User: The nanobody covers a patch of β-strands and neighbouring loops on a hotdog fold thioesterase from Pseudomonadota.

Target: MMDEYQVPEGFRHYSGPSPAEDNIGPFFYRKLDDELLLGMRATDKHANGNGSVHGGVLLAFADYAVTMLALSGVSGETCVTVSLNSDFMAAAQLGDWVTGSGEVVRRTGSMTFVRGQLAVDDATVLSFQAVARRLKRRD

Starting nanobody: EVQLVESGGGLVQAGGSLGLSCSASGLTFSAHPIGWYRQAPGKQREFVARINNQGFIKYADTVKGRFTISRDNAKNTVYLQMNSLKPEDTAVYYCSSLSLSGVRYWGQGTLVTVSS

In silico complex, binder last:
Amino acid sequence: MMDEYQVPEGFRHYSGPSPAEDNIGPFFYRKLDDELLLGMRATDKHANGNGSVHGGVLLAFADYAVTMLALSGVSGETCVTVSLNSDFMAAAQLGDWVTGSGEVVRRTGSMTFVRGQLAVDDATVLSFQAVARRLKRRD
Amino acid sequence: EVQLVESGGGLVQAGGSLGLSCSASGLTFSAHPIGWYRQAPGKQREFVARINNQGFIKYADTVKGRFTISRDNAKNTVYLQMNSLKPEDTAVYYCSSLSLSGVRYWGQGTLVTVSS
């Protein structure tokens, strides 16, 4: 998996069950010095009819980024996305390493507000704002 | 070419104040978090403060309440106001930016010395 997608050093794949994310992605993360960065490798399976990365794939990756940002530094919880708003600002191309980053803007008792971006080579391809509802994890 | 240039370092007595600035060039800072790290002699470099382009701020616990970070996007400049300085704050202070692709850039550093 890591070699197949040419995953950059420091990125990891979460080992828990993630069927949709594994099928659509896979998606990766890097956490260094309390900074979280998300990543995916654009491959042929991600292509739209014009040969660029499909907008729906980028939205799935943005939702992954929302989840990772909302749960960063939080234990015993999971979350569900309540809203995800995005502006597509540029195309991503096959072979690109797409990164995701952002910040938690606010946490309430059960809601987390997030905004961020997806980028290729420091050029933003998608900006997003989201609300996630946090839930207690049941194991 | 990305350049981060710190200024404002110097000698100050304990309890005093000092303001640092970091000028950035060679990339668009509108989307980049910019922050300050410091390295005391014989110690590892440690995080001090970070501000993103939308004004969200994080501080290290050791400086919270004493240091204030701010950003002027029109001048591509980040500031660190340091108050109630202690000898333990003596270090070389580095400006740093993490690019959206995950590449970290460093300035050359500015020395802050706090005398007792």
């Amino acid at each position: 998996m890591m070699d197949e997608y040419q995953v950059p050093e420091g990125f990891r794949h979460y080992s828990g069950p993630s069927p949709a994310e594994d099928n659509i992605g896979p998606f990766f993360y890097r956490k260094l010095d309390d900074e979280l960065l998300l990543g995916m490798r654009a491959t042929d399976k991600h292509a739209n009819g014009n040969g660029s990365v499909h907008g729906g794939v980028l939205l799935a990756f943005a939702d992954y980024a929302v989840t990772m940002l909302a749960l960063s530094g939080v234990s015993g919880e999971t979350c569900v996305t309540v809203s995800l708003n995005s502006d597509f600002m540029a195309a991503a191309q096959l072979g690109d390493w797409v990164t995701g980053s952002g910040e938690v803007v606010r946490r309430t008792g059960s809601m987390t507000f997030v905004r961020g971006q997806l980028a290729v080579d420091d050029a933003t391809v998608l900006s997003f704002q989201a609300v996630a509802r946090r839930l207690k994890r049941r194991d | 070419e990305v350049q981060l240039v710190e200024s404002g370092g110097g000698l100050v007595q304990a309890g005093g104040s000092l303001g640092l600035s970091c000028s950035a060039s060679g990339l668009t800072f509108s989307a980049h978090p910019i922050g300050w790290y410091r390295q005391a002699p014989g110690k590892q470099r440690e995080f001090v403060a970070r501000i993103n382009n939308q004004g969200f701020i994080k501080y290290a616990d050791t400086v919270k309440g004493r240091f204030t970070i701010s950003r002027d996007n029109a001048k591509n400049t980040v500031y660190l106001q340091m108050n109630s300085l202690k000898p333990e704050d003596t270090a070389v202070y580095y400006c740093s930016s993490l690019s959206l692709s995950g590449v970290r850039y460093w300035g050359q550093g500015t020395l802050v010395t706090v005398s007792s």

What is that surface like?

Model: It is largely acidic, with target D33, D34, E35, E103, D121 and D122 lying among arginines and small hydrophobic spots. Numbering runs sequentially along each chain, not by an antibody scheme. All structures and binding effects here are computed, not measured.

User: What does the binder variant N52→S/F56→V do? In CDR2, N52 grazes target E103 and F56 rests against target V105.

Model: Predicted affinity increases, making this the reference. S52 hydrogen-bonds to E103, and V56 lies against the same glutamate. Smaller side chains may let the loop settle closer, though neither mutation can be credited alone.

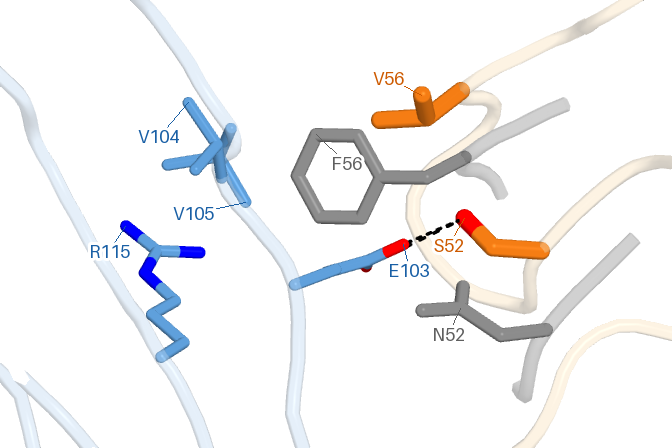
N52→S/F56→V near target E103 and V105, with old side chains gray, new ones orange and target residues blue. Each close-up shows one of several predicted models, with close polar atoms joined by dashes; the text follows the consensus of the predictions, so the two can differ.

User: And P33→I/S52→I? P33, in CDR1, brushes target E35, while S52 bonds to E103.

Model: Predicted affinity decreases sharply, and the binder cannot be placed reliably. Hydrophobic side chains plausibly suit these two carboxylates poorly.

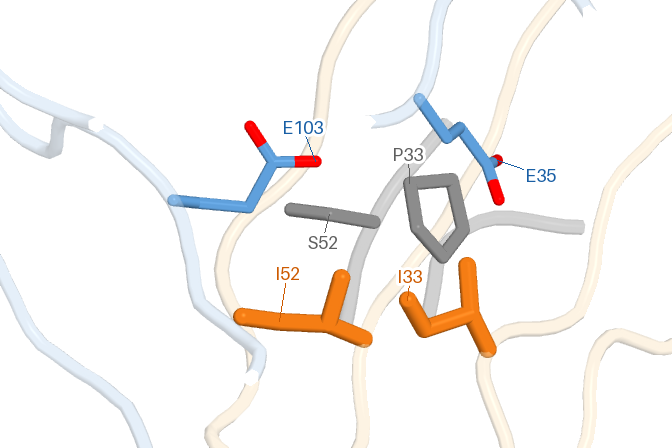
P33→I/S52→I beside target E35 and E103.

User: What about I34→M, at a CDR1 residue with no lasting target contact?

Model: There is a decrease in predicted affinity. M34 makes no stable contact either, so the interface offers no explanation.

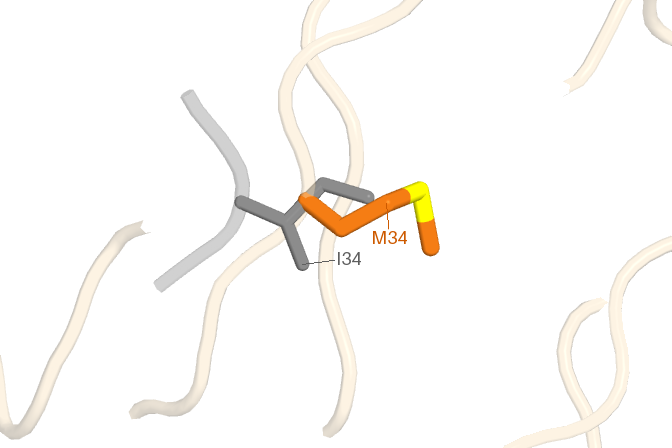
I34→M, with no target residue close enough to draw.

User: Binder G102, in CDR3, hydrogen-bonds through its backbone to target R30. How does G102→Y fare?

Model: Predicted affinity drops steeply, leaving no trustworthy pose. The ring may lack room, or the loop may need glycine's flexibility.

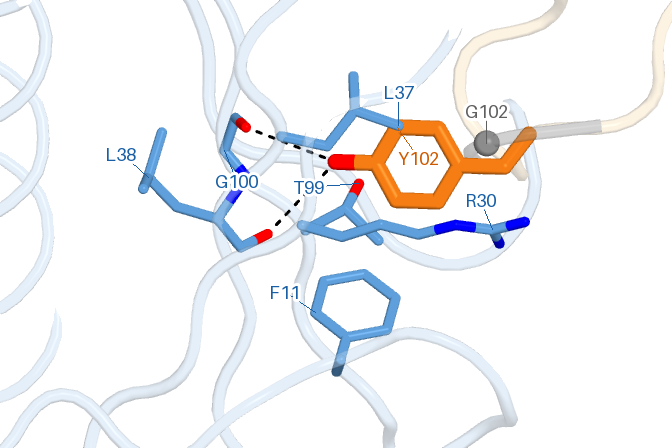
G102→Y near target F11, R30 and L37.

User: What about S52→R/G102→D, at the binder's contacts with E103 and R30?

Model: The predicted decrease is large, and the binding position is uncertain. The charges look complementary, but arginine's bulk or the loss of glycine could outweigh that.

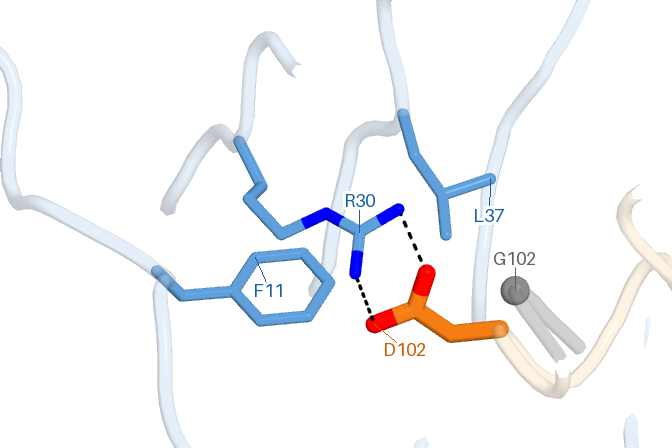
G102→D near target F11, R30 and L37.

User: How about S52→N/Q54→L? Both CDR2 residues touch target E103.

Model: Predicted affinity decreases. N52 keeps the hydrogen bond, while L54 leans on target R115. Leucine may be a poor match for these charged neighbours, although the mutations are not separated here.

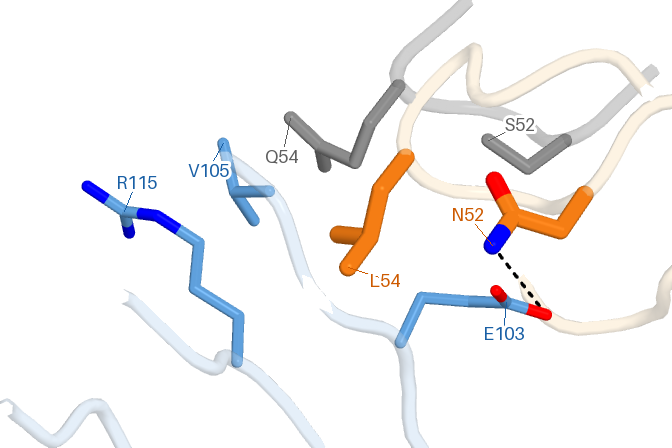
S52→N/Q54→L near target E103, V105 and R115.

User: And P33→K, replacing the proline that skims target E35?

Model: Predicted affinity increases greatly, and this becomes the reference. K33 lies against E35 and forms salt bridges with both E35 and E103, so one positive charge probably satisfies two acids. Binder T28, A31 and H32 also engage target D122, while binder S99 and S101 each give up a hydrogen bond to it. S52 loses its bond to E103.

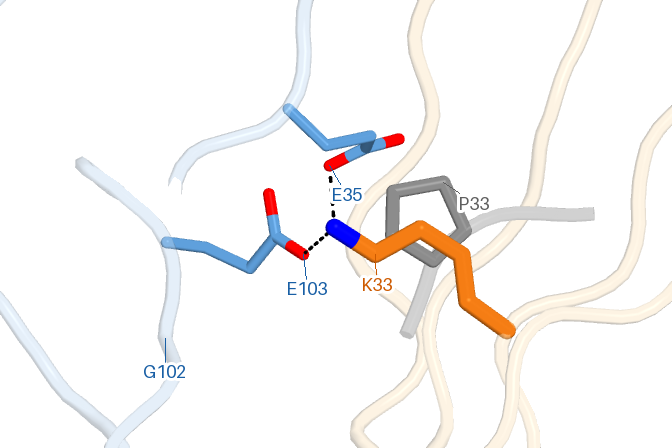
P33→K beside target E35 and E103.

User: S52 now simply rests against E103. What does S52→N do alone?

Model: Predicted affinity is essentially unchanged, so the reference stays. N52 only grazes E103, while binder Q54 gains contact with target G116 and binder K58 with E103. Either small polar residue seems acceptable.

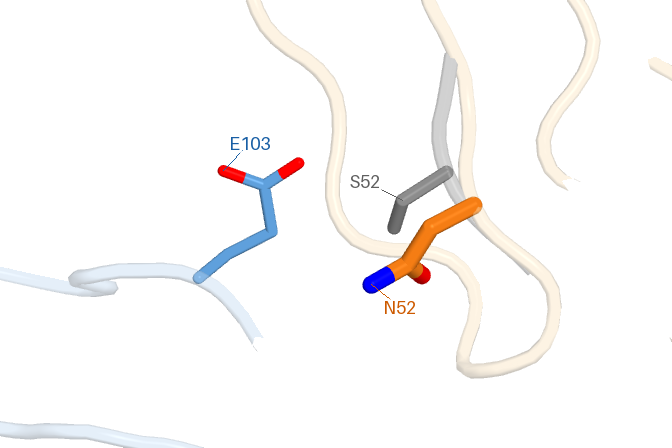
S52→N beside target E103.

User: What of S52→E/G102→D? The serine meets E103, and the glycine lightly touches target R30, L32 and L37.

Model: A large decrease in predicted affinity follows. D102 forms a salt bridge with R30, but E52 sits against E103, where like charges probably repel. CDR1 also loses its contacts with D122.

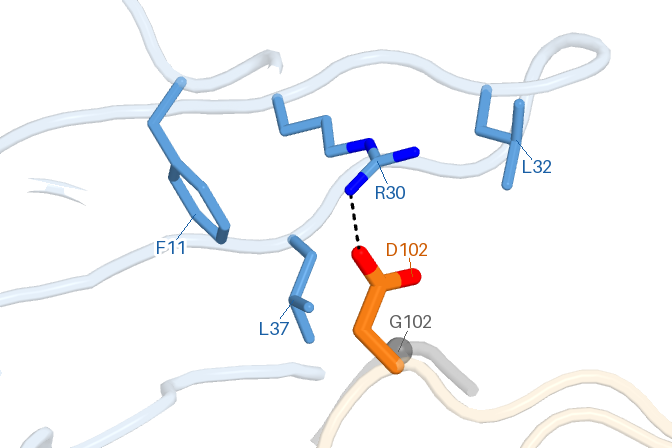
G102→D among target R30, L32 and L37.

User: And S52→N/Q54→F, where S52 touches target E103 and Q54 touches R115?

Model: Predicted affinity goes down. N52 bonds to E103 and F54 spreads over target E103, R115, G116 and Q117, but K33 loses its bridge to E103. Since S52→N alone is neutral, phenylalanine is the likelier cause, perhaps by crowding this polar area.

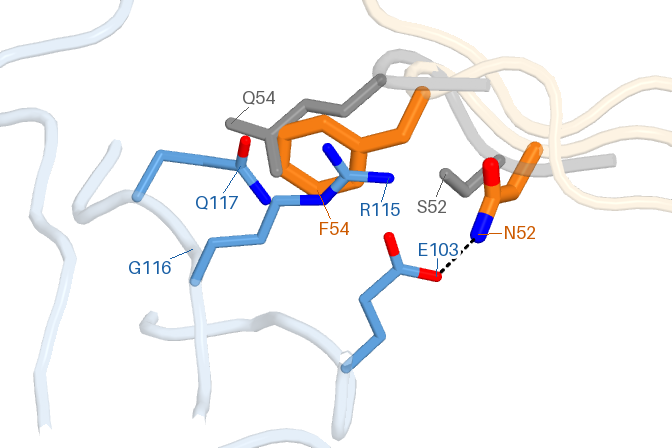
S52→N/Q54→F near target E103, R115, G116 and Q117.

User: What happens with H32→K/Q54→N? H32 hydrogen-bonds to target D122, and Q54 lies against R115.

Model: Predicted affinity decreases markedly. N54 bonds to E103, but K32 finds no steady partner, and T28 and A31 leave D122. Losing that CDR1 anchor may be the cost, though either mutation could contribute.

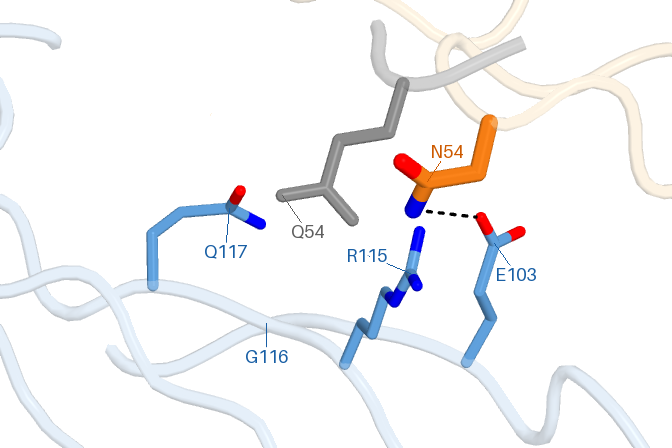
Q54→N near target E103, R115 and Q117.

User: How does L98→Y do? This CDR3 leucine sits against target L32 and E35.

Model: It lowers predicted affinity. Y98 touches the same pair, and binder Q54 gains a bond to target Q117, so the contacts do not explain the decrease.

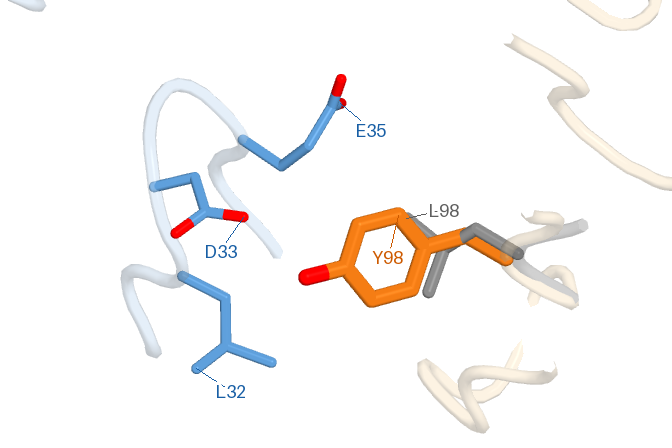
L98→Y beside target L32, D33 and E35.

User: And K33→Y/L100→I? K33 bridges E35 and E103. L100 nestles against target Q117, A119 and D122, with backbone bonds to target T99 and D122.

Model: Predicted affinity falls heavily. Y33 touches E35 and bonds to the backbone of target G102, but cannot form salt bridges. I100 loses the backbone bond to D122, and CDR1 lets go of that aspartate too. Both mutations may contribute.

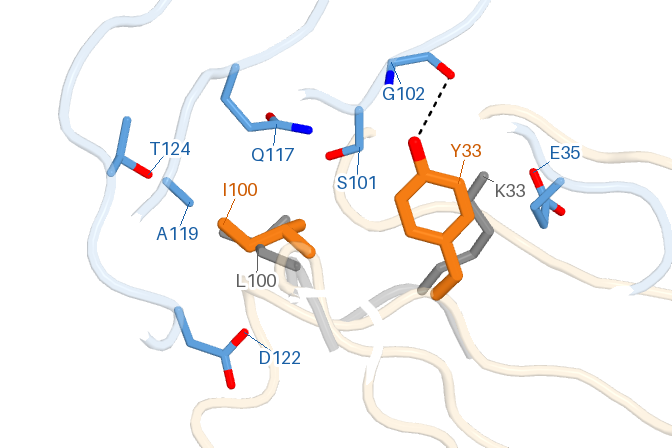
K33→Y/L100→I near target E35, Q117, A119 and D122.

User: What about V56→T/I57→A? In CDR2, V56 touches target E103, while I57 has no regular partner.

Model: Predicted affinity stays about level, and the reference is kept. T56 hydrogen-bonds to E103 and R115, S52 regains its bond to E103, and A57 stays clear of the target. The loss of K33's bridge to E103 may offset those gains.

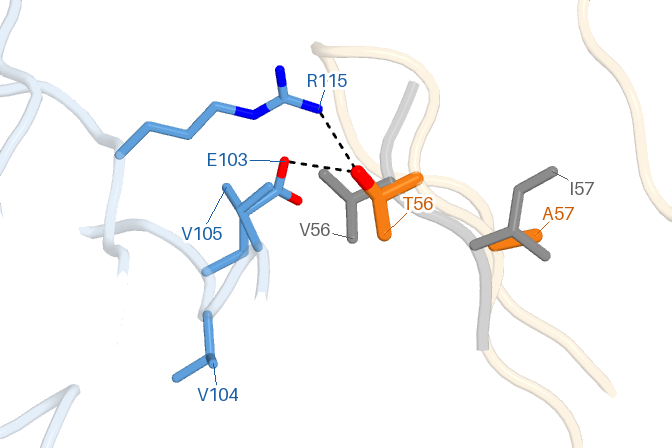
V56→T/I57→A near target E103 and R115.

User: What does L100→I do alone, at the contact with target T99, Q117, A119 and D122?

Model: The decrease in predicted affinity is large. I100 keeps leucine's contacts, but D122 trades its CDR1 partners for bonds to binder S99 and S101. Branching next to the backbone may shift how the loops sit.

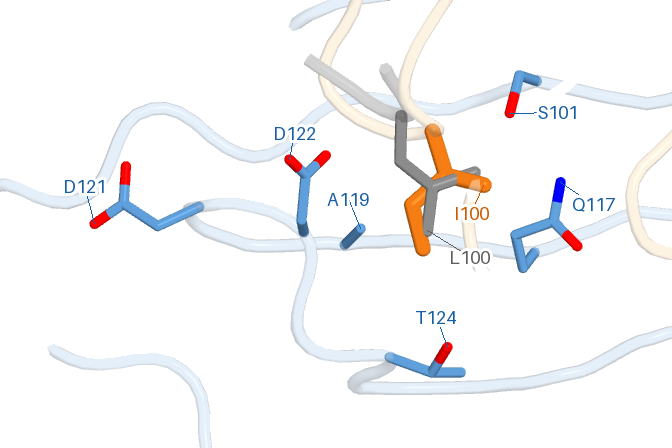
L100→I near target Q117, A119 and D122.

User: And L100→I/S101→V, changing that leucine along with the CDR3 serine that touches target D121?

Model: Predicted affinity decreases strongly. I100 swaps its backbone bonds for one to target S101, and V101 touches target T99, A119 and D121. Both I100 and CDR1 lose D122. Isoleucine alone could account for the decrease, so valine's effect is unclear.

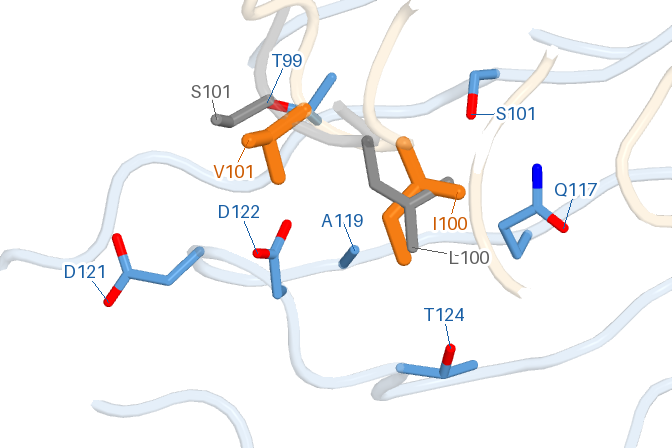
L100→I/S101→V near target T99, A119, D121 and D122.

User: Which design comes out best overall?

Model: The one carrying P33→K/N52→S/F56→V. Its predicted affinity is far above the start's, and its interface is modelled with confidence.

Sequence: EVQLVESGGGLVQAGGSLGLSCSASGLTFSAHKIGWYRQAPGKQREFVARISNQGVIKYADTVKGRFTISRDNAKNTVYLQMNSLKPEDTAVYYCSSLSLSGVRYWGQGTLVTVSS

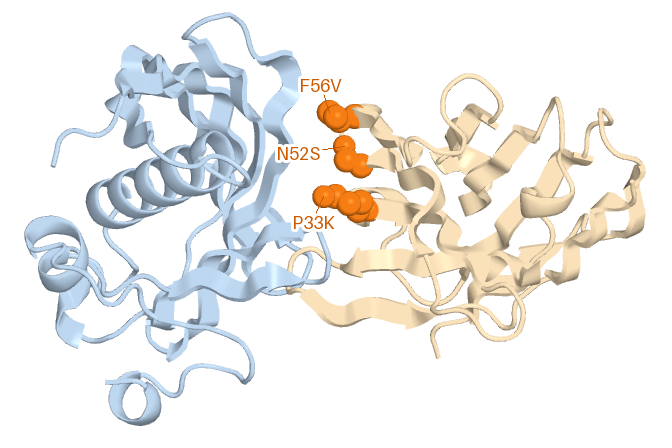
The final complex, with the target pale blue, the binder pale orange and side chains that differ from the start as orange spheres.

User: So what does this target want from a binder?

Model: The predictions favor positive charge facing its acids: lysine at binder position 33 for target E35 and E103, with binder R50 pairing with D34 and E35, and R104 with D33. They favor leucine at binder 98 against target L32, and at binder 100 against Q117 and A119. Keeping binder T28, A31 and H32 on target D122 also appears valuable.

Near E103, they favor serine or asparagine at binder 52, glutamine at 54, and a small residue such as valine or threonine at 56. Binder I34 and G102 are best retained. The clearest things to avoid are isoleucine at 100 and tyrosine at 98 or 102. Charged or bulky residues at 52 and hydrophobic ones at 54 also look unfavorable, though they appear only alongside other mutations.